The surface this nanobody covers is a mostly helical patch on adenosylmethionine decarboxylase from a Nanoarchaeota archaeon. It is largely polar, with several asparagines and charged side chains around a few exposed hydrophobic ones. Nothing here was tested at the bench: the structures and all changes in binding are computed.

The target's sequence is: MKVSKIDGQGNHLLLECYDGNFDSLNDENLIKNFLEILPSKLKLNKISEAQVVGYNKEELESGISGMIMMAESHISIHTYPKKNFAVADVFSCKEFNVEECLRILKNRFGFKKINKKLIVREYERD

The starting nanobody's sequence is: QVQLVESGGGLVQVGGSLRLSCVVSGSNFNVDLVGWYRQAPGKRREMVADINYHGITNYAGSVKGRFTISRDNAKKTSYLQMNNVKPEDTGVYYCRLESPPDYWGQGTQVTVSS

Predicted structure:
């Protein structure tokens, strides 16, 4: 019937984070530190330093974008400090503790509400 | 070299108050989450409170409304103000910097007596 299937999965956590602290969301050093600590807290291995870039645009669209790479994985965050809002992504081929991720986001940025969606990407691997 | 030194522990009567301090040296204190944890005899260490650089605080339900965490970033110091203490607050209190890696102090004993 067919070639052997490549099996495996990736977990993609999509986060919309509301009512965060302006000063924390506007702090490039705090965001870099968050990206540097999150992989180890989720028992994932980073392969790069965190990259963080401020973005100045119209008042409500100014913010900070950051990302850190892990083997076949990544974590990203885009903040909109004047909206007290951020979006974040965690993708990994390994399982990771979603509640720990949410705890760190709330403690570091003060979000009062986080909407989450976990998408399981299934693919074959040999 | 990172060092955390807790102080201010001791004996306090039920309903009384006590203020703990944690002085930090050798760290980038300004990006670290500072926390206070406690451990009662025979129990696991539990979170009491934490505070980020910009003053965002979180408290365990058992201490909310009675304890207040603060930090003075210029002095690299965190404080835990303990008010209206109860017997269940007895334990060793530890200061923590949540960073890679985590750093812990050696602890200060708080004993609540009737």
């Amino acid at each position: 019937m067919k070639v052997s299937k490549i099996d495996g999965q990736g977990n993609h956590l999509l986060l919309e984070c509301y009512d965060g602290n302006f000063d924390s969301l506007n702090d490039e050093n705090l965001i870099k530190n968050f990206l540097e600590i999150l992989p180890s807290k989720l028992k994932l291995n980073k392969i790069s330093e965190a990259q963080v870039v401020g973005y100045n645009k119209e008042e409500l669209e100014s913010g900070i974008s950051g990302m850190i790479m892990m083997a076949e994985s990544h974590i990203s965050i885009h903040t909109y400090p004047k909206k007290n809002f951020a979006v974040a992504d965690v993708f990994s081929c390994k399982e990771f503790n979603v509640e720990e991720c949410l705890r760190i986001l709330k403690n570091r940025f003060g979000f009062k509400k986080i909407n989450k969606k976990l998408i399981v990407r299934e693919y074959e691997r040999d | 070299q990172v060092q955390l030194v807790e102080s201010g522990g001791g004996l306090v009567q039920v309903g009384g108050s006590l203020r703990l301090s944690c002085v930090v040296s050798g760290s980038n204190f300004n990006v670290d989450l500072v926390g206070w944890y406690r451990q009662a005899p025979g129990k696991r260490r539990e979170m009491v409170a934490d505070i980020n650089y910009h003053g965002i605080t979180n408290y365990a339900g058992s201490v909310k409304g009675r304890f207040t965490i603060s930090r003075d970033n210029a002095k690299k110091t965190s404080y835990l103000q303990m008010n209206n203490v109860k017997p269940e607050d007895t334990g060793v209190y530890y200061c923590r910097l949540e960073s890679p890696p985590d750093y812990w102090g050696q602890g200060t004993q708080v004993t609540v007596s009737s």

Residues are numbered sequentially along each chain, without an antibody numbering scheme. The binder's CDR1 lies against the target's N29, N33, N107 and R108. CDR2 reaches from the target's N21, D23, S24 and D27 across to N107 and R108, while CDR3 meets its I37, K41, R103 and R108. Every variant is made from, and compared with, the best design so far, called the template, which at first is the starting nanobody.

What happens when V31Q/I56H places polar side chains in CDR1 and CDR2? Predicted affinity decreases sharply. In the template, the binder's V31 packs against the target's N29 and N33 and makes a backbone hydrogen bond to R108, while its I56 rests on the target's N21. The variant has no reliable pose. Losing compact, branched side chains may spoil the fit, though either mutation could be responsible.

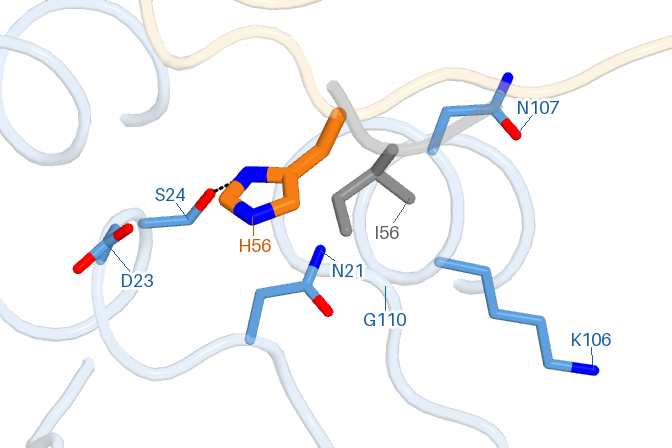
I56H near the target's N21, D23, S24 and N107, with the old side chain gray, the new one orange and target residues blue. Dashes in these pictures mark polar contacts in a single prediction; the discussion ignores those that don't recur across predictions.

How does D50S/H54D, which relocates an acidic group within CDR2, compare? The calculation strongly disfavors it and finds no convincing placement. The binder's D50 normally hydrogen-bonds to the target's N107, and its H54 packs against the target's D23 and S24 while hydrogen-bonding to the D23 backbone and to D27. Serine may be too short for the first job, and an aspartate at 54 would face like charges.

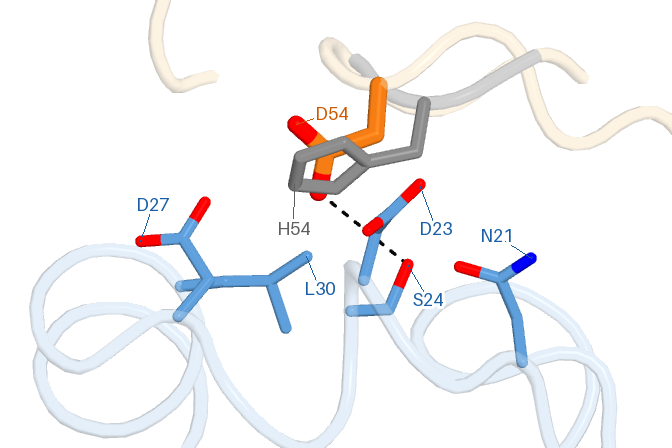
H54D beside the target's D23, S24 and D27.

Does the single CDR1 mutation D32S make a difference? It is expected to hurt badly. The binder's D32 only grazes the target's N33, yet with serine the complex becomes uncertain. So faint a contact does not explain the loss. Perhaps the aspartate shapes the loop, or its charge suits a patch rich in arginine and lysine.

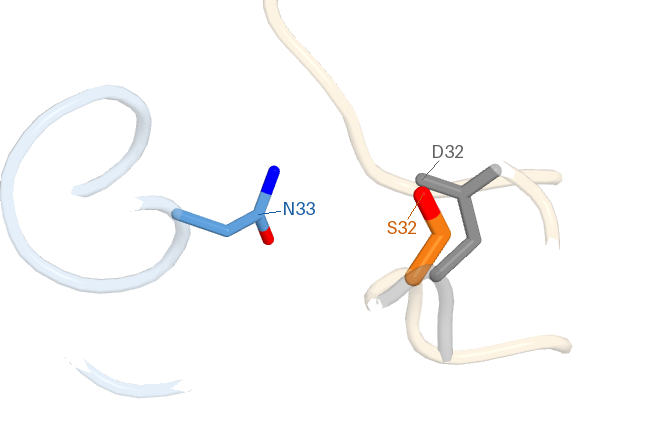
D32S with the target's N33.

What about shortening the next residue with L33V? Predicted affinity increases. Leucine packs on the target's N107, whereas valine packs on both N107 and R108. Elsewhere, the binder's V31 gains contact with the target's L30, and its E98 gains a hydrogen bond to the target's N107 while giving up a salt bridge with R108. A smaller side chain reaching more of the target suggests that it lets the loops settle closer. L33V joins the template.

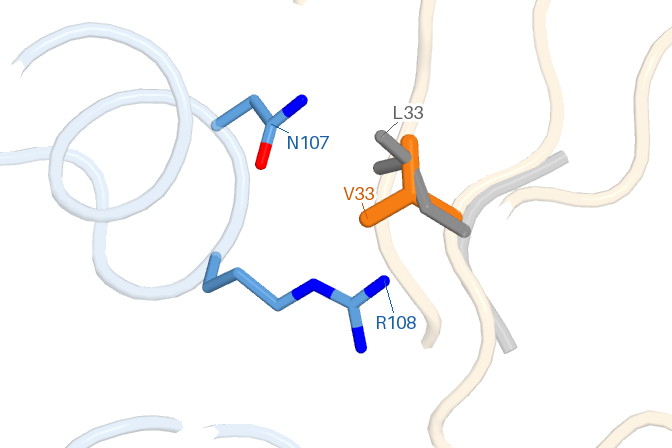
L33V beside the target's N107 and R108.

Next, what does N58L/E98K do across CDR2 and CDR3? It is heavily disfavored by the calculation, with no dependable pose. The binder's N58 now only brushes the target's K106 and N107. Its E98 does much more, packing on the target's K41, forming a salt bridge with R103, and hydrogen-bonding to N107 and, through backbone, to R108. Although the target's acidic E100 is close, lysine would sit mainly among positive charges. That is a plausible cause, but the mutations are not separated.

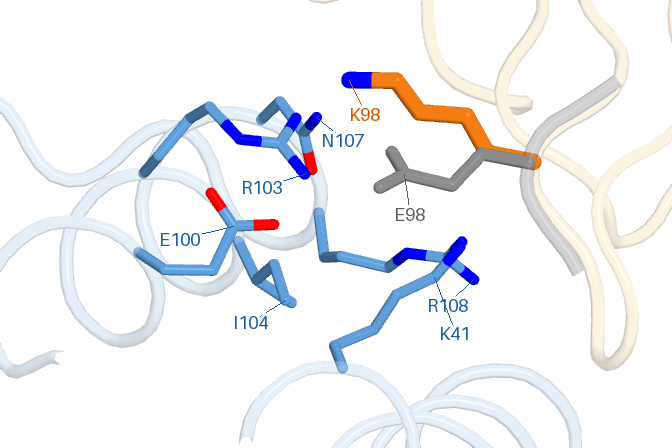
E98K laid onto the template's pose, among the target's K41, E100, R103, N107 and R108.

How do the small polar side chains of V31T/H54N fare? Predicted affinity falls steeply, and the binder cannot be placed with confidence. Threonine keeps the shape of the binder's V31 but puts a hydroxyl where valine packs against the target's N29, L30 and N33. Asparagine could still hydrogen-bond to the target's D27, but it lacks the ring that H54 lays against D23 and S24. Either change may cost packing that polar groups cannot replace.

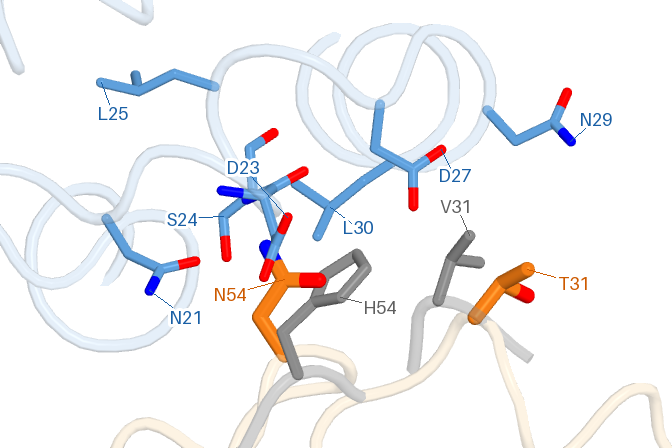
H54N and V31T laid onto the template's pose, near the target's D23, S24, D27, N29 and L30.

What if V31I/S99I adds hydrophobic bulk instead? This is expected to hurt greatly, and no trustworthy pose emerges. The binder's V31 already fits against the target's N29, L30 and N33, and its S99 just skims the target's I37 and K41. Isoleucine might crowd the first site or distort CDR3 at the second. Because V31 changes only alongside other mutations, its own tolerance remains unclear.

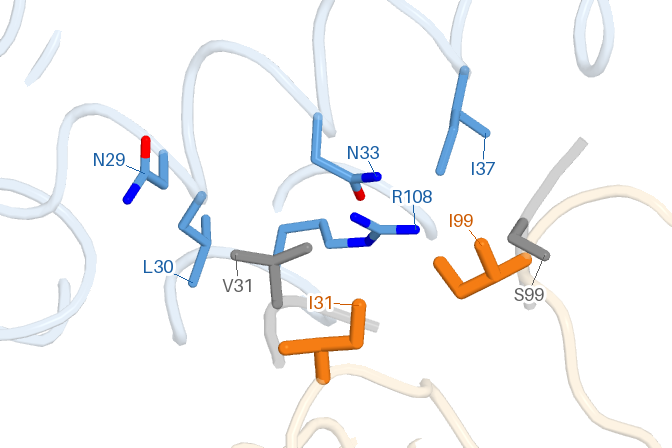
V31I and S99I near the target's N29, L30, N33, I37 and R108.

Does D32A, leaving just a methyl group in CDR1, change the prediction? Predicted affinity drops a long way. The binder's aspartate lightly touches the target's N33 and R108, while alanine keeps no consistent contact. Together with the serine result, this suggests that D32 contributes through charge or loop structure more than through direct contact.

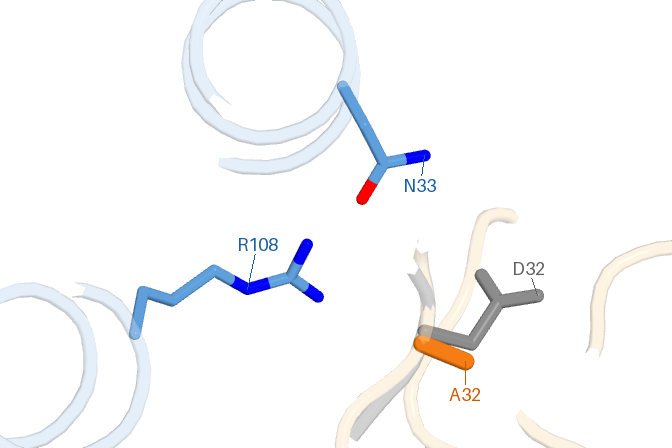
D32A with the target's N33 and R108.

How does CDR3 respond to the large side chains of S99W/P100R? The calculation disfavors them by a wide margin and leaves the pose unresolved. The binder's S99 sits at the edge of the interface, and its P100 packs on the target's I37. Replacing proline removes both that hydrophobic partner and a constraint on the backbone, while tryptophan needs far more room than serine. Either could disturb the loop.

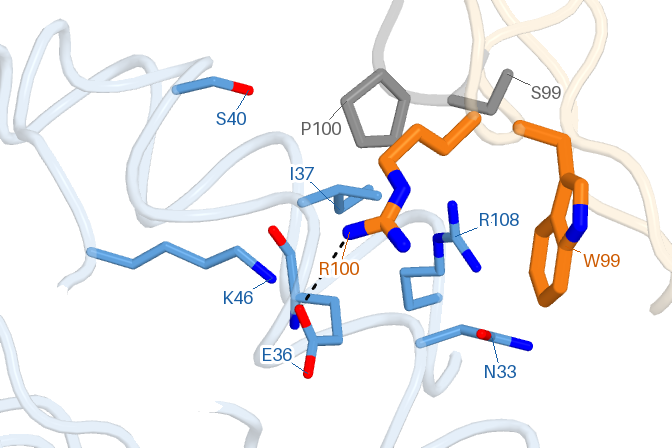
S99W and P100R near the target's N33, E36, I37 and S40.

What comes of N52L, which trades an amide in CDR2 for a hydrocarbon of similar size? A large decrease in predicted affinity follows, with no credible docking arrangement. The binder's N52 hydrogen-bonds to the target's S24 and to the backbone of R108, linking stretches far apart in sequence. Leucine can form neither bond. As this mutation stands alone, it is good evidence that the position depends on polar chemistry.

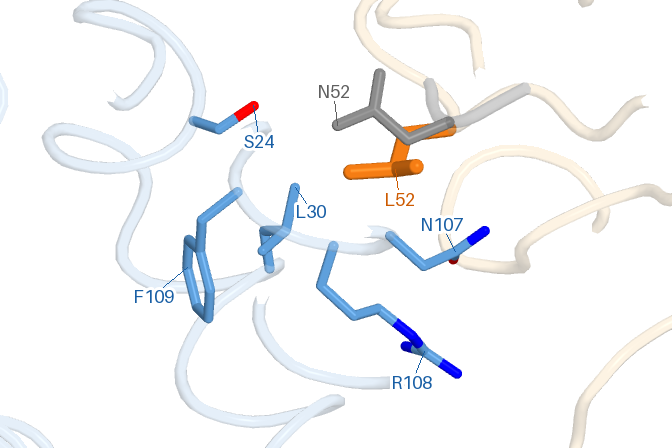
N52L among the target's S24, L30, N107, R108 and F109.

What is the effect of enlarging residues in CDR1 and CDR3 with D32Y/S99R? It is expected to hurt severely, and the binder's position is again uncertain. Both original residues make only glancing contact, D32 with the target's N33 and R108, and S99 with its I37 and K41. The variant removes a negative charge and adds a positive one near basic target residues, which may be unfavorable, as may the extra bulk.

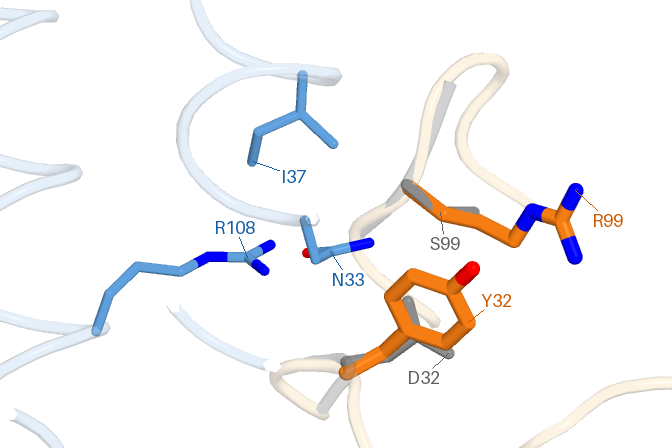
D32Y and S99R laid onto the template's pose, near the target's N33, I37 and R108.

And H54Y/I56V, which enlarges one CDR2 residue and trims another? The calculation favors it. Tyrosine keeps histidine's packing on the target's D23 and S24 and its hydrogen bond to D27, and adds packing on D27 and L30. Valine retains isoleucine's contact with the target's N21 and also meets G110. The larger ring seems to cover more surface while the shorter side chain nestles in, though the gain cannot be assigned to either alone. Both mutations enter the template, alongside L33V.

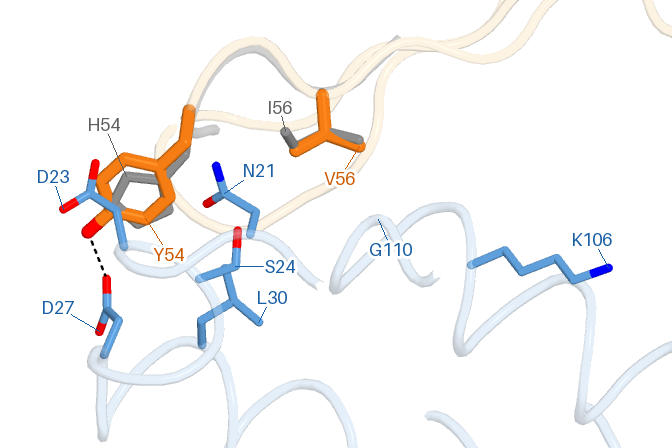
H54Y and I56V with the target's N21, D23, S24, D27, L30 and G110.

Does it matter if Y53A removes the neighboring ring in CDR2? Predicted affinity decreases. Neither tyrosine nor alanine holds a steady contact with the target, but the binder's V31 loses its backbone hydrogen bond to the target's R108. Y53 may therefore act indirectly, by supporting CDR1.

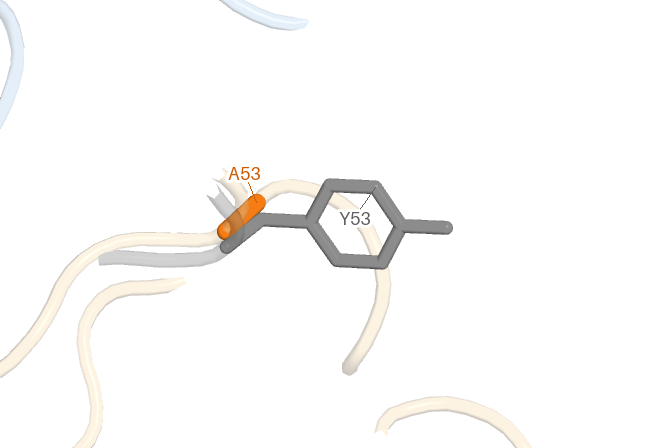
Y53A, with no target residue close enough to be drawn.

How does D32A/N58D, shifting a negative charge from CDR1 to CDR2, turn out? It is expected to hurt. The binder's D32 grazes the target's N33 and R108, and its N58 grazes the target's K106 and N107, but neither replacement keeps a stable contact. The earlier result with D32A casts suspicion on that mutation, although this pair alone cannot settle the matter.

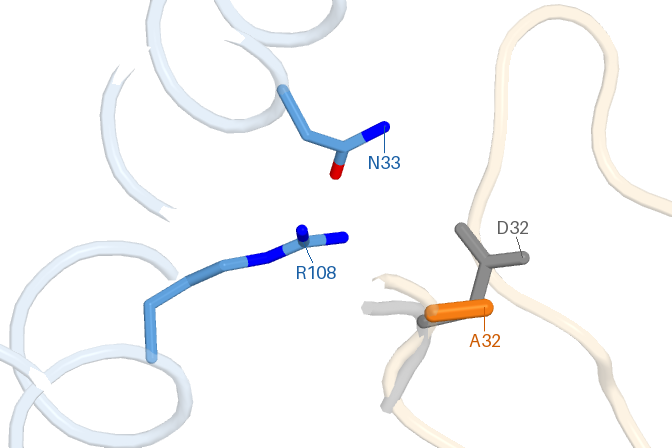
The D32A part of the pair, with the target's N33 and R108.

What does Y54E, a flexible acid in place of a CDR2 ring, bring? Predicted affinity decreases greatly, and no clear pose survives. The binder's Y54 packs on the target's D23, S24, D27 and L30 and hydrogen-bonds to D27. Glutamate removes the flat packing surface and brings negative charge toward those aspartates. A need for a ring that can donate a hydrogen bond would also fit the earlier variants carrying aspartate or asparagine here.

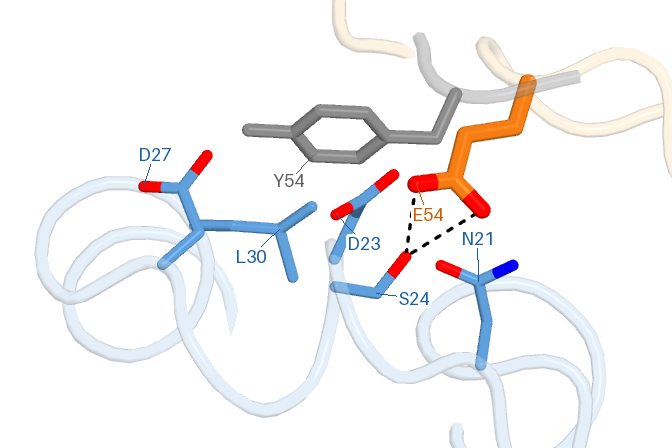
Y54E beside the target's D23, S24, D27 and L30.

How does D32A behave alone, now that the template carries H54Y/I56V? It is disfavored by the calculation, though less severely than before. Alanine still brushes the target's R108 but loses aspartate's light touch on N33. The revised CDR2 may make the complex more tolerant of this change.

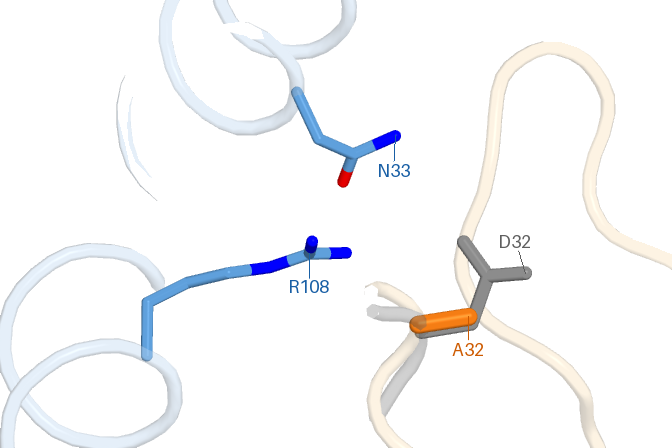
D32A on the updated template, with the target's N33 and R108.

What if it is paired with a CDR3 mutation, as D32A/P101E? Predicted affinity is essentially unchanged, and the template stays as it is. The binder's A32 again just touches the target's R108, and neither proline nor glutamate at 101 makes a lasting contact. Since D32A alone is disfavored, P101E appears to offset it. The contacts do not show how, but restoring the binder's net charge is one possibility.

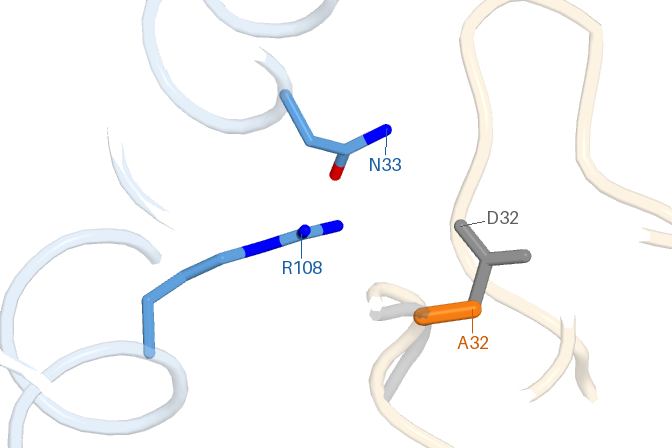
The D32A part of D32A/P101E, with the target's N33 and R108.

What does N58D do by itself in CDR2? It is expected neither to help nor to hurt, and is not carried forward. The binder's faint contacts with the target's K106 and N107 disappear at no evident cost. This points to D32A as the source of the loss in D32A/N58D.

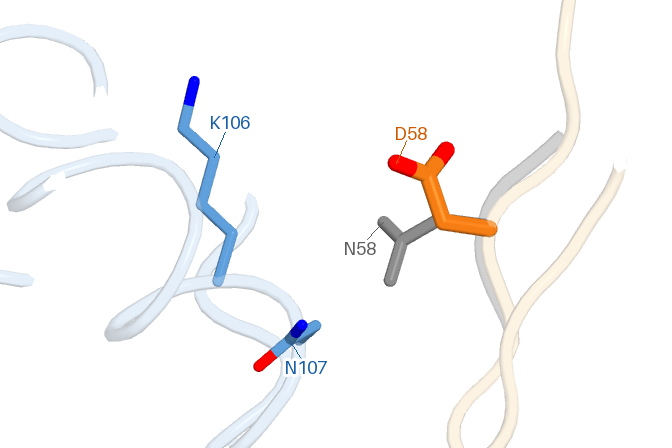
N58D with the target's K106 and N107.

What results from combining alanines in D32A/Y53A? Predicted affinity decreases, as it does with each mutation separately. The binder's A32 grazes the target's R108 and its A53 now grazes the target's L30, while its E98 loses the hydrogen bond to the target's N107. That change in another loop again suggests that residues with little contact can help position those with more.

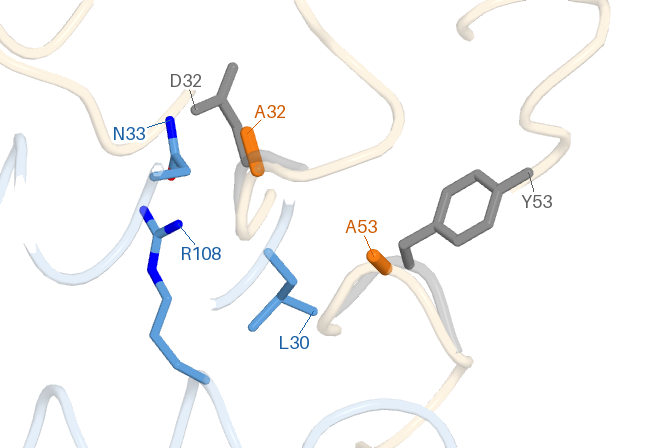
D32A and Y53A with the target's L30, N33 and R108.

The best design overall carries L33V/H54Y/I56V. The calculation favors it strongly over the starting nanobody and models its interface with confidence.

Its sequence is: QVQLVESGGGLVQVGGSLRLSCVVSGSNFNVDVVGWYRQAPGKRREMVADINYYGVTNYAGSVKGRFTISRDNAKKTSYLQMNNVKPEDTGVYYCRLESPPDYWGQGTQVTVSS

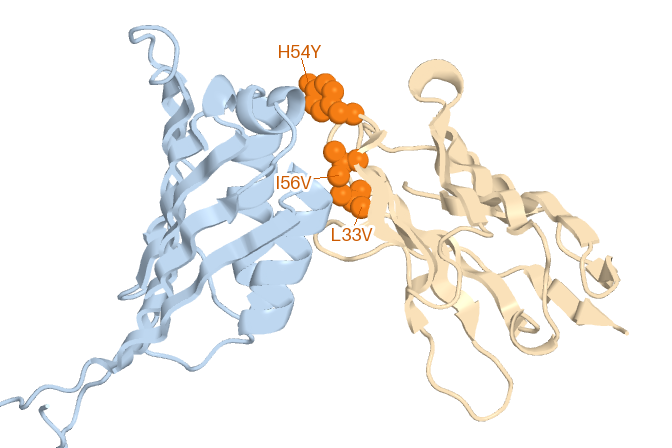
The whole final complex, with the target pale blue, the binder pale orange and side chains that differ from the start as orange spheres.

For this target, the predictions favor compact hydrophobic side chains fitted around a network of hydrogen bonds. The binder's V31 covers the target's N29, L30 and N33, its V33 covers N107 and R108, and its V56 covers N21 and G110. Binder position 54 appears to suit a ring that donates a hydrogen bond, with tyrosine lying across the target's D23, S24, D27 and L30. The amide of the binder's N52 links the target's S24 to the R108 backbone, and the binder's D50 engages the target's N107.

In CDR3, the favored design pairs the binder's acidic E98 and D102 with the target's R103 and K41, respectively, and rests its P100 on the target's I37. The calculation also favors keeping the binder's D32 and Y53 despite their scant contact, while position 58 accepts either asparagine or aspartate. It argues most directly against leucine at binder position 52, glutamate at 54, and alanine at 32 or 53 or serine at 32. On the weaker evidence of paired mutations, it also discourages replacing V31 or adding bulk or positive charge at binder positions 98 to 100.